The starting design is a 65-residue minibinder that lays a β-sheet against a bacterial non-specific serine/threonine protein kinase, possibly just one domain of it. Structures and binding effects throughout are computed estimates, not measurements.

Target: MGAIELPDGALMVSNIAGGISLVSDNILARSINNDLASPGPGIVRAGADSVYIVDYGGTTVSHVDRNGKRTVIADGLRSPVGMALAPDGSLTVATWGANAAFRIDSSRTNL

Starting design: DNYRISREEFDDLLGMEGESLELDGVNYRVLEVEPMRTLRDRPILVVEVQDPDGEVYAALFRLRN

Predicted starting complex, target first:
Amino acid sequence: MGAIELPDGALMVSNIAGGISLVSDNILARSINNDLASPGPGIVRAGADSVYIVDYGGTTVSHVDRNGKRTVIADGLRSPVGMALAPDGSLTVATWGANAAFRIDSSRTNL
Amino acid sequence: DNYRISREEFDDLLGMEGESLELDGVNYRVLEVEPMRTLRDRPILVVEVQDPDGEVYAALFRLRN
């Protein structure tokens, strides 16, 4: 499971059983996107209302907004597991499958 | 309320992966419990649960006091 708090206090949560939930106080939050096979702990905030997230069970890094709209920003990463957002807007992605880190250029995070 | 809990309940919930949790009269299987801190530096638990039909949910628990 990964979780990122948005500025309004809601959490974007990657579910171990698959999918992403938007969680707020006093609710049981169903997932808002089920396109991911097994989203991992690699999650960072992209903006006030969105995240970048790995699909550990797949090959992608995606942007997901608070409405559950997913846009793939990189593909071909073998079991991406960890991620960090650099000050220049680039992403560094740790992959389990390739035993390597990959950099996604800031031009791809300009959504 | 069920989502604002005592310190004892918070500590108990940390050990409940694989156990049953009753919320609003429904028994859920606890799939994962993740302790974290909010942007305002408050401890919370983020919990992934599954209902009897296999539907997955996430919930947020805070300390009551």

Target residues are always identified as such; the rest are the binder's. In strand 4, Ala58 pairs backbones with target Ala29, Tyr57 lies along target Leu28 to Arg30, and Glu55 forms a salt bridge with target Arg30. Glu32, Glu34 and Val46 gather around target Met1. From the loops, Tyr3 meets target Asn26 and Arg62 pairs with target Asp25. Each variant is built on, and compared with, the best design so far: the incumbent.

## Variant 1

Problem: Does V46F+L60Y push predicted affinity up or down?

Solution: Down, sharply. Val46 rests against target Met1 and Val13, while Leu60 grazes target Leu11 and Val23. The variant cannot be placed reliably. The rings may crowd the interface, but their effects are inseparable here.

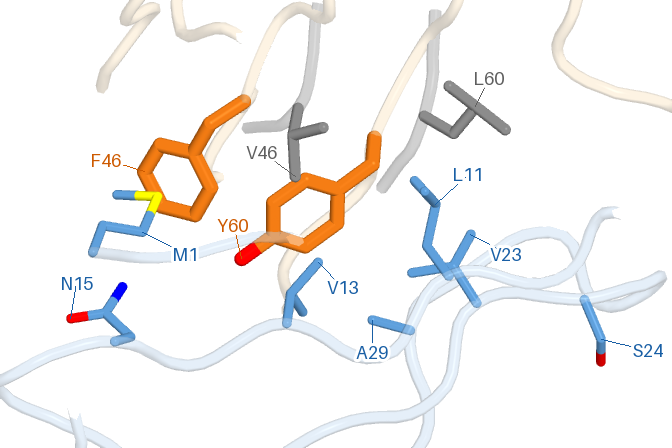
V46F+L60Y near target Met1, Val13 and Val23, with old side chains gray, new ones orange and target residues blue. Only one of the repeated predictions is pictured each time, with dashes for its possible hydrogen bonds; the text counts only contacts that most of the models share.

## Variant 2

Problem: Judge Y3R: does predicted binding drop?

Solution: Yes, it drops. Tyr3 leans on target Asn26, and arginine extends that contact to target Ile27 and Leu28. A flexible, charged chain may suit this partly nonpolar patch less than a ring does, despite touching more of it.

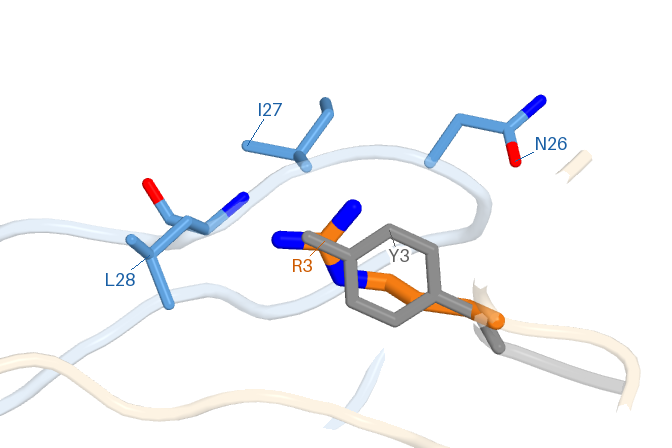
Y3R beside target Asn26, Ile27 and Leu28.

## Variant 3

Problem: Assess whether E34R damages modelled binding.

Solution: It does, severely. Glu34, in strand 2, lies against target Met1; with arginine, no trustworthy arrangement emerges. A long, positive side chain may be unwelcome beside that nonpolar residue.

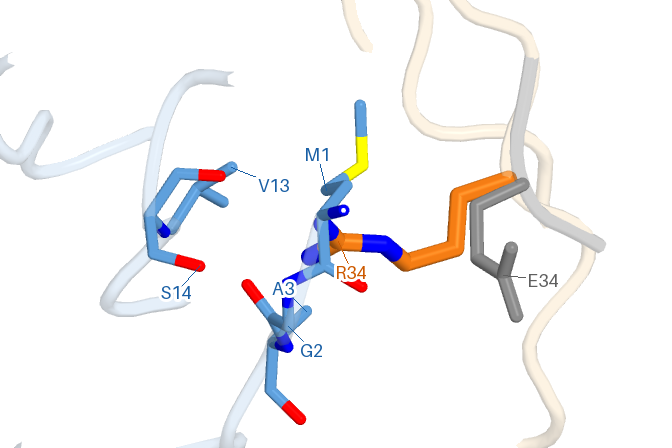
E34R, overlaid on the earlier pose, near target Met1, Gly2 and Ala3.

## Variant 4

Problem: How does D1S+E34M compare with the incumbent in predicted affinity?

Solution: It outperforms it and becomes the incumbent. Ser1 hydrogen-bonds to target Asn26, which Asp1 only brushed. Met34 keeps the contact with target Met1 and adds target Gly2 and Ala3, the latter relinquished by Met36. Methionine plausibly suits this nonpolar stretch, though either mutation could supply the gain.

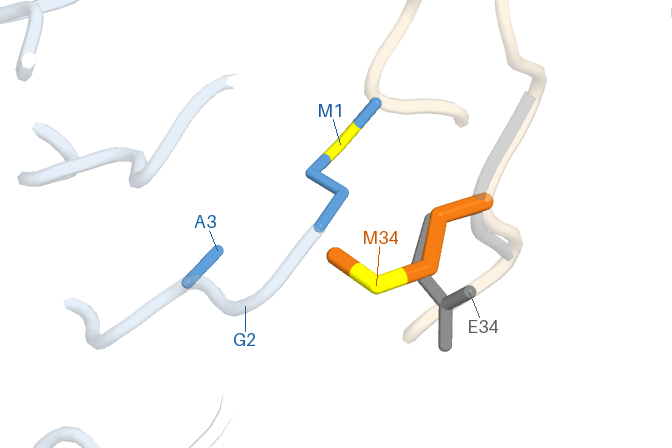
E34M against target Met1, Gly2 and Ala3.

## Variant 5

Problem: Determine whether predicted binding rises after V46Y+A58Y.

Solution: No, it falls steeply. Tyr46 adds target Val23 to valine's contacts and hydrogen-bonds to target Asn15 and Ser21. Tyr58 keeps the backbone pairing but trades target Val13 for target Asn15 and Ser21. Meanwhile Glu32 loses target Met1, and Met34 loses target Ala3. The added bulk may pry that edge away.

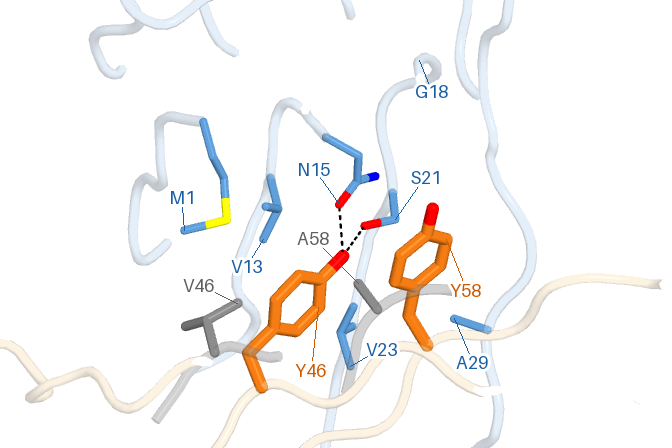
V46Y+A58Y among target Val13, Asn15, Ser21 and Val23.

## Variant 6

Problem: Which way does T38N+E48L move predicted affinity?

Solution: Neither way, it seems, so the incumbent stays. Asn38, like threonine, only skims target Glu5. In strand 3, Leu48 keeps glutamate's contact with target Asn15 and gains target Met1, but cannot hydrogen-bond to the backbone of target Ala17. Nonpolar contact may offset the lost bond.

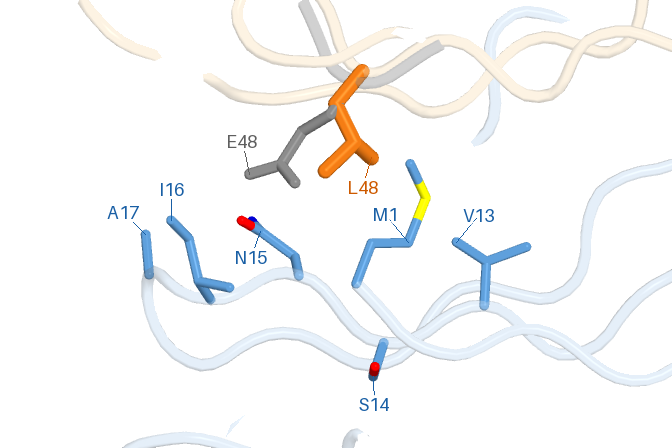
E48L near target Met1, Asn15 and Ala17.

## Variant 7

Problem: Judge Y3R on the D1S+E34M incumbent: does modelled binding drop?

Solution: Yes, it drops. Tyrosine sits against target Asn26, whereas arginine merely brushes target Asn26 to Leu28. Losing the ring is the likely cost.

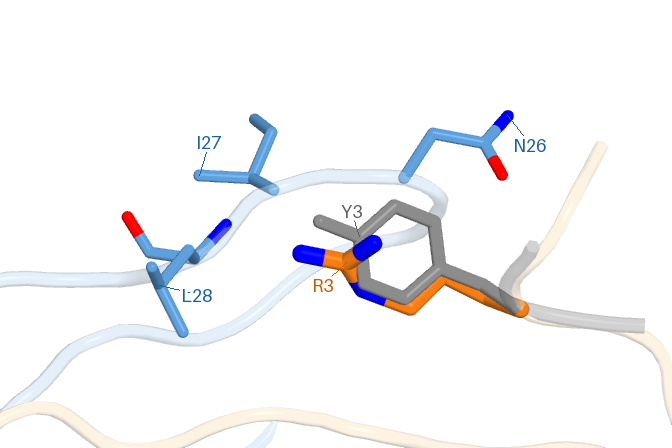
Y3R near target Asn26, Ile27 and Leu28.

## Variant 8

Problem: Assess whether L60W harms predicted binding.

Solution: It does; binding suffers badly. Where leucine in strand 4 touches lightly, tryptophan presses on target Leu11 and Val23 and hydrogen-bonds to the backbone of target Ser24. However, Ser1 loses its bond to target Asn26, and Met36 leaves target Leu11. The large ring seems to displace neighboring contacts.

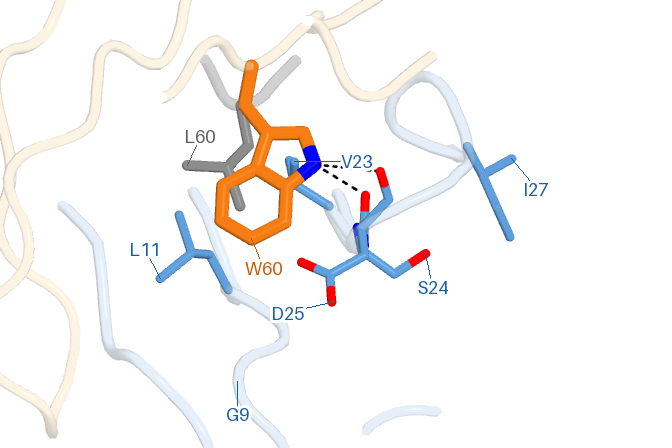
L60W beside target Leu11, Val23 and Ser24.

## Variant 9

Problem: How does the expected affinity of E48P+A59L compare with the incumbent's?

Solution: It falls far short, with no dependable binding geometry. Proline cannot replace Glu48's bond to target Ala17 and may distort strand 3. Leucine may crowd the spot where Ala59 grazes target Val23, Ile27 and Leu28. Either could be responsible.

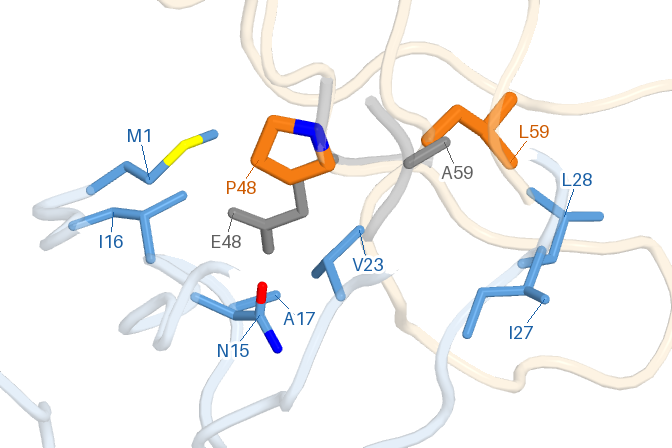
E48P+A59L, overlaid on the earlier pose, near target Asn15, Ala17, Ile27 and Leu28.

## Variant 10

Problem: Determine whether modelled binding rises after Y3M.

Solution: No, it falls. Methionine settles on target Ile27 instead of target Asn26. Ser1's hydrogen bond and Arg62's salt bridge to target Asp25 both disappear, suggesting that tyrosine helps organize this corner in a way a flexible nonpolar chain cannot.

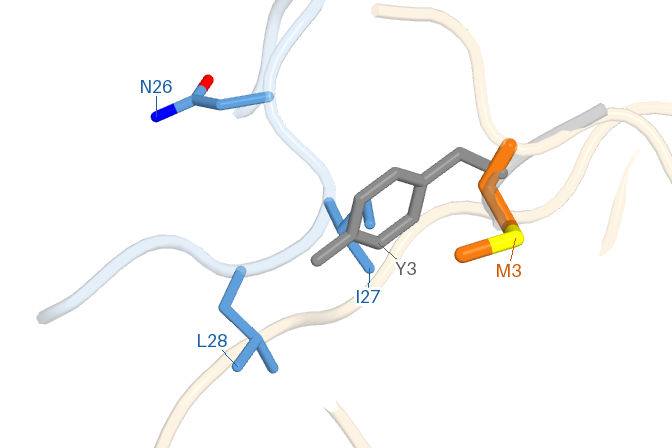
Y3M near target Asn26 and Ile27.

## Variant 11

Problem: Does V56N send predicted affinity up or down?

Solution: Neither, apparently, and the incumbent remains. Val56 in strand 4 touches target Ala17; asparagine only skirts it, and Glu48 loses its bond to that residue's backbone. These contacts seem to contribute little.

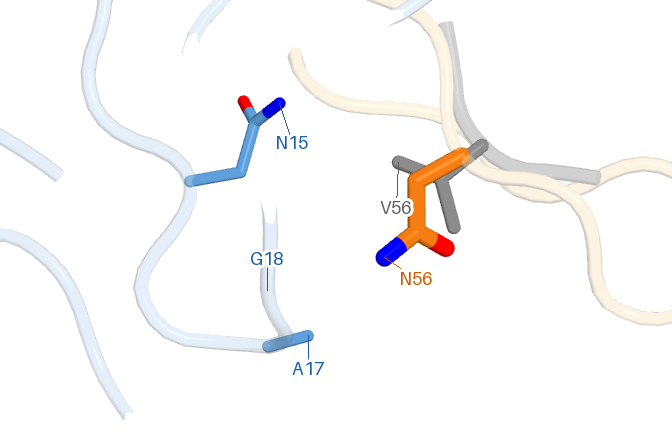
V56N near target Asn15, Ala17 and Gly18.

## Variant 12

Problem: Judge A58G: does predicted binding drop?

Solution: Yes, drastically, and the binder's placement becomes uncertain. Ala58 touches target Val13 and pairs backbones with target Ala29. Glycine could still make that bond, but it removes the methyl group and probably loosens the strand.

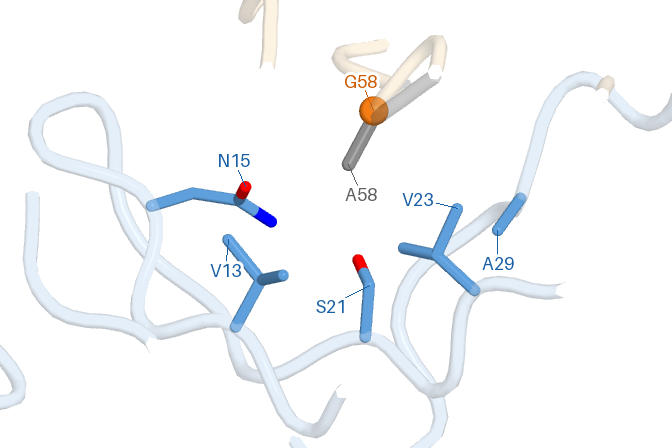
A58G, overlaid on the earlier pose, near target Val13 and Ala29.

## Variant 13

Problem: Assess whether Y3N damages modelled binding.

Solution: It does. Asparagine shifts the contact from target Asn26 to target Ile27, and Ser1 loses its hydrogen bond. Leu60 gains a backbone bond with target Ile27, which Phe61 now also touches, yet this apparently cannot compensate for the ring.

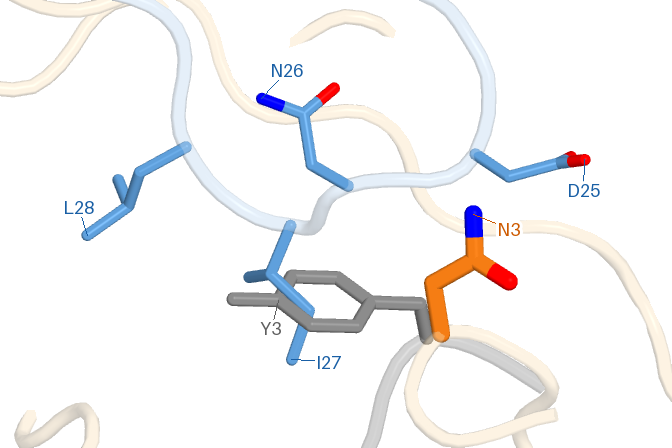
Y3N near target Asn26 and Ile27.

## Variant 14

Problem: How does L23V compare with the incumbent in predicted affinity?

Solution: It comes out ahead, and the incumbent now carries D1S+E34M+L23V. Valine in strand 1 keeps leucine's contact with target Leu28, while Tyr3 additionally reaches target Ile27. The shorter, β-branched side chain may steady its strand or let this edge sit closer.

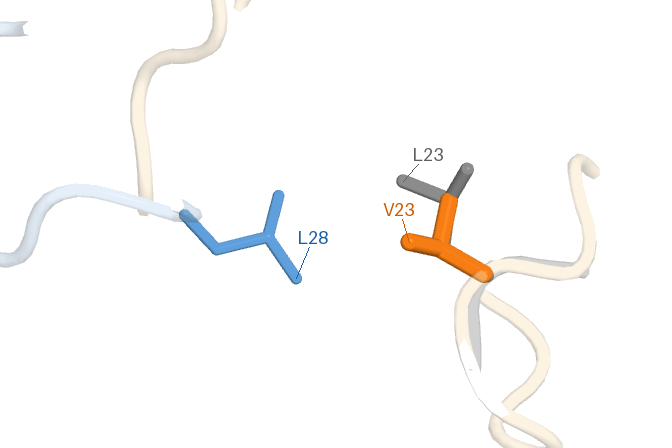
L23V beside target Leu28.

## Variant 15

Problem: Determine whether expected binding rises after R62Y.

Solution: No, it falls. Tyrosine touches target Asp25 but cannot replace arginine's salt bridge. Val23 also loses target Leu28, and Ile44 loses target Leu11. The acidic partner appears to prefer a positive charge.

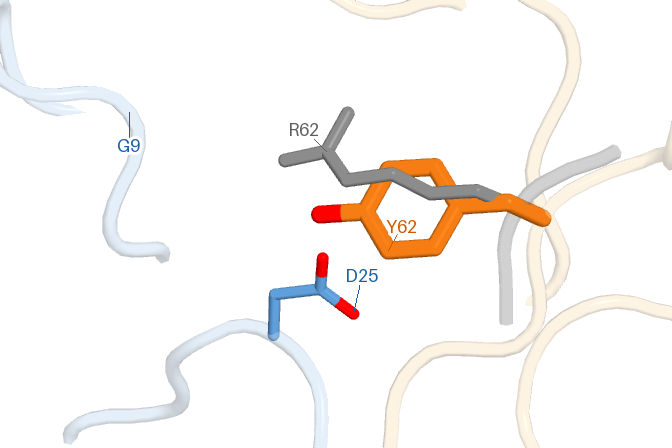
R62Y near target Gly9 and Asp25.

## Variant 16

Problem: Does Y57Q raise or lower predicted affinity?

Solution: It lowers it greatly. Glutamine retains target Ala29 and Arg30 but gives up target Leu28, and the polar links from Ser1 and Arg62 vanish too. The ring probably anchors this side of the interface by covering that leucine.

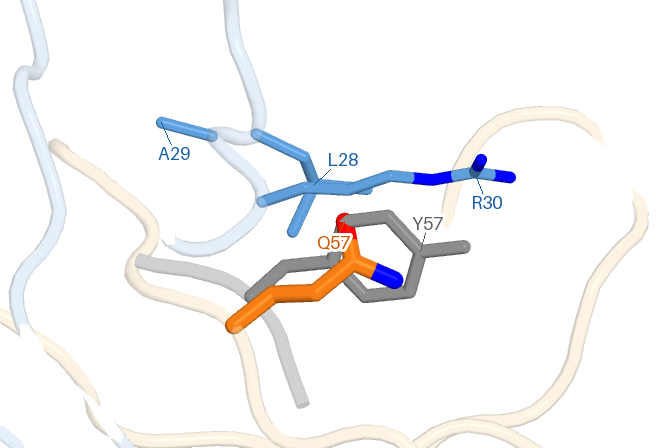
Y57Q beside target Leu28, Ala29 and Arg30.

## Variant 17

Problem: Judge S1P+V46S: does modelled binding drop?

Solution: Yes, heavily, and no convincing complex is predicted. Proline lacks a hydroxyl to bond with target Asn26, while serine puts a small polar group where Val46 meets target Met1 and Val13. Both are plausible costs, and neither is isolated.

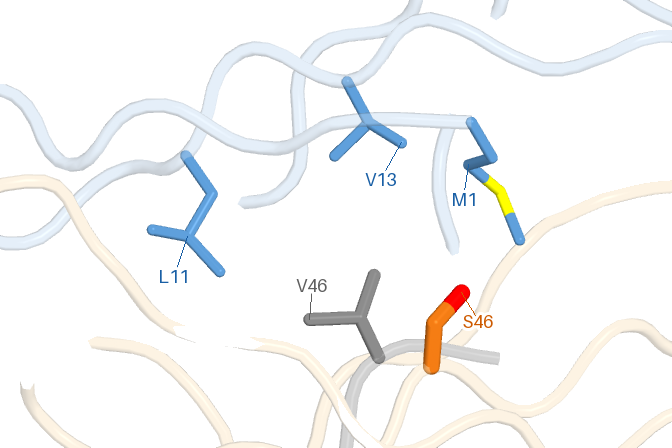
V46S near target Met1, Leu11 and Val13.

## Variant 18

Problem: Assess whether Y3R+V46I hurts predicted binding.

Solution: It does, by a wide margin. Ile46 keeps valine's contacts and adds target Leu11. Arg3 abandons target Asn26 and Ile27 for a salt bridge with target Asp25, while Ser1's hydrogen bond and Glu55's salt bridge are lost. Since Y3R has already proved costly, isoleucine need not be at fault.

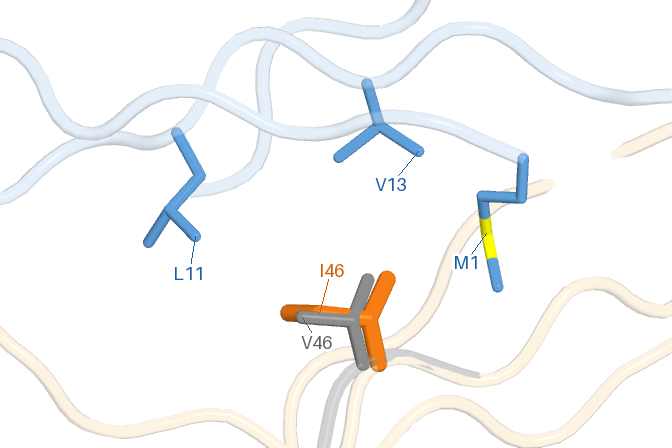
V46I beside target Met1, Leu11 and Val13.

## Variant 19

Problem: How does Y3R alone compare with the D1S+E34M+L23V incumbent in predicted affinity?

Solution: It falls far below it. Arginine gives up target Asn26 and Ile27, only grazing target Asp25, and Ser1's bond breaks. The penalty may be larger here because tyrosine now covers more of the target. Y3R is thus enough for a large loss, leaving V46I's own effect unresolved.

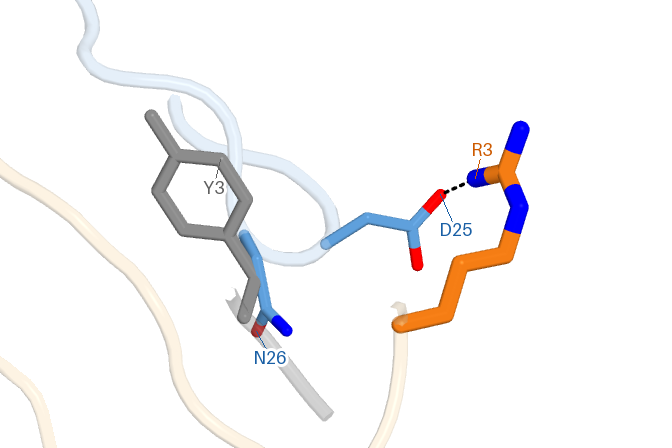
Y3R near target Asp25 and Asn26, with the old binder overlaid on the new pose.

## What the predictions favor

The best design is variant 14, carrying D1S+E34M+L23V. Its interface is confidently modelled, and its predicted binding is far better than the starting design's.

Final design: SNYRISREEFDDLLGMEGESLEVDGVNYRVLEVMPMRTLRDRPILVVEVQDPDGEVYAALFRLRN

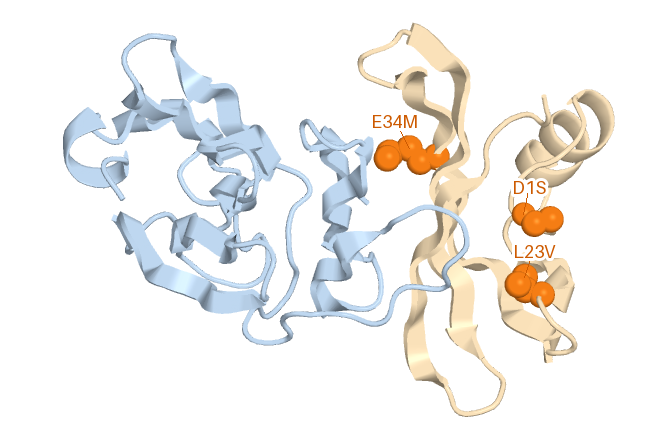
The whole final complex, with the target pale blue, the binder pale orange and side chains that differ from the start as orange spheres.

The predictions favor aromatic cover on the target's Asn26 to Arg30 loop: Tyr3 over target Asn26 and Ile27, and Tyr57 over target Leu28, with a compact Val23 alongside. Arginine, methionine and asparagine all do worse at position 3, as does glutamine at 57. Target Asp25 is better served by Arg62's positive charge than by a ring.

Across the sheet, they favor modest nonpolar side chains: Ala58, whose backbone pairs with target Ala29, Val46 against target Met1 and Val13, and Leu60 near target Leu11. The evidence for Val46 comes only from paired mutations. Met34 on target Met1 and Ala3 and Ser1 at target Asn26 are favored as a pair. Position 56 tolerates asparagine, and T38N+E48L is about neutral.

The predictions argue against arginine at 34, glycine at 58, tryptophan at 60 and paired rings in the middle of the sheet. On this target, extra contacts often accompany weaker predicted binding when established ones are displaced.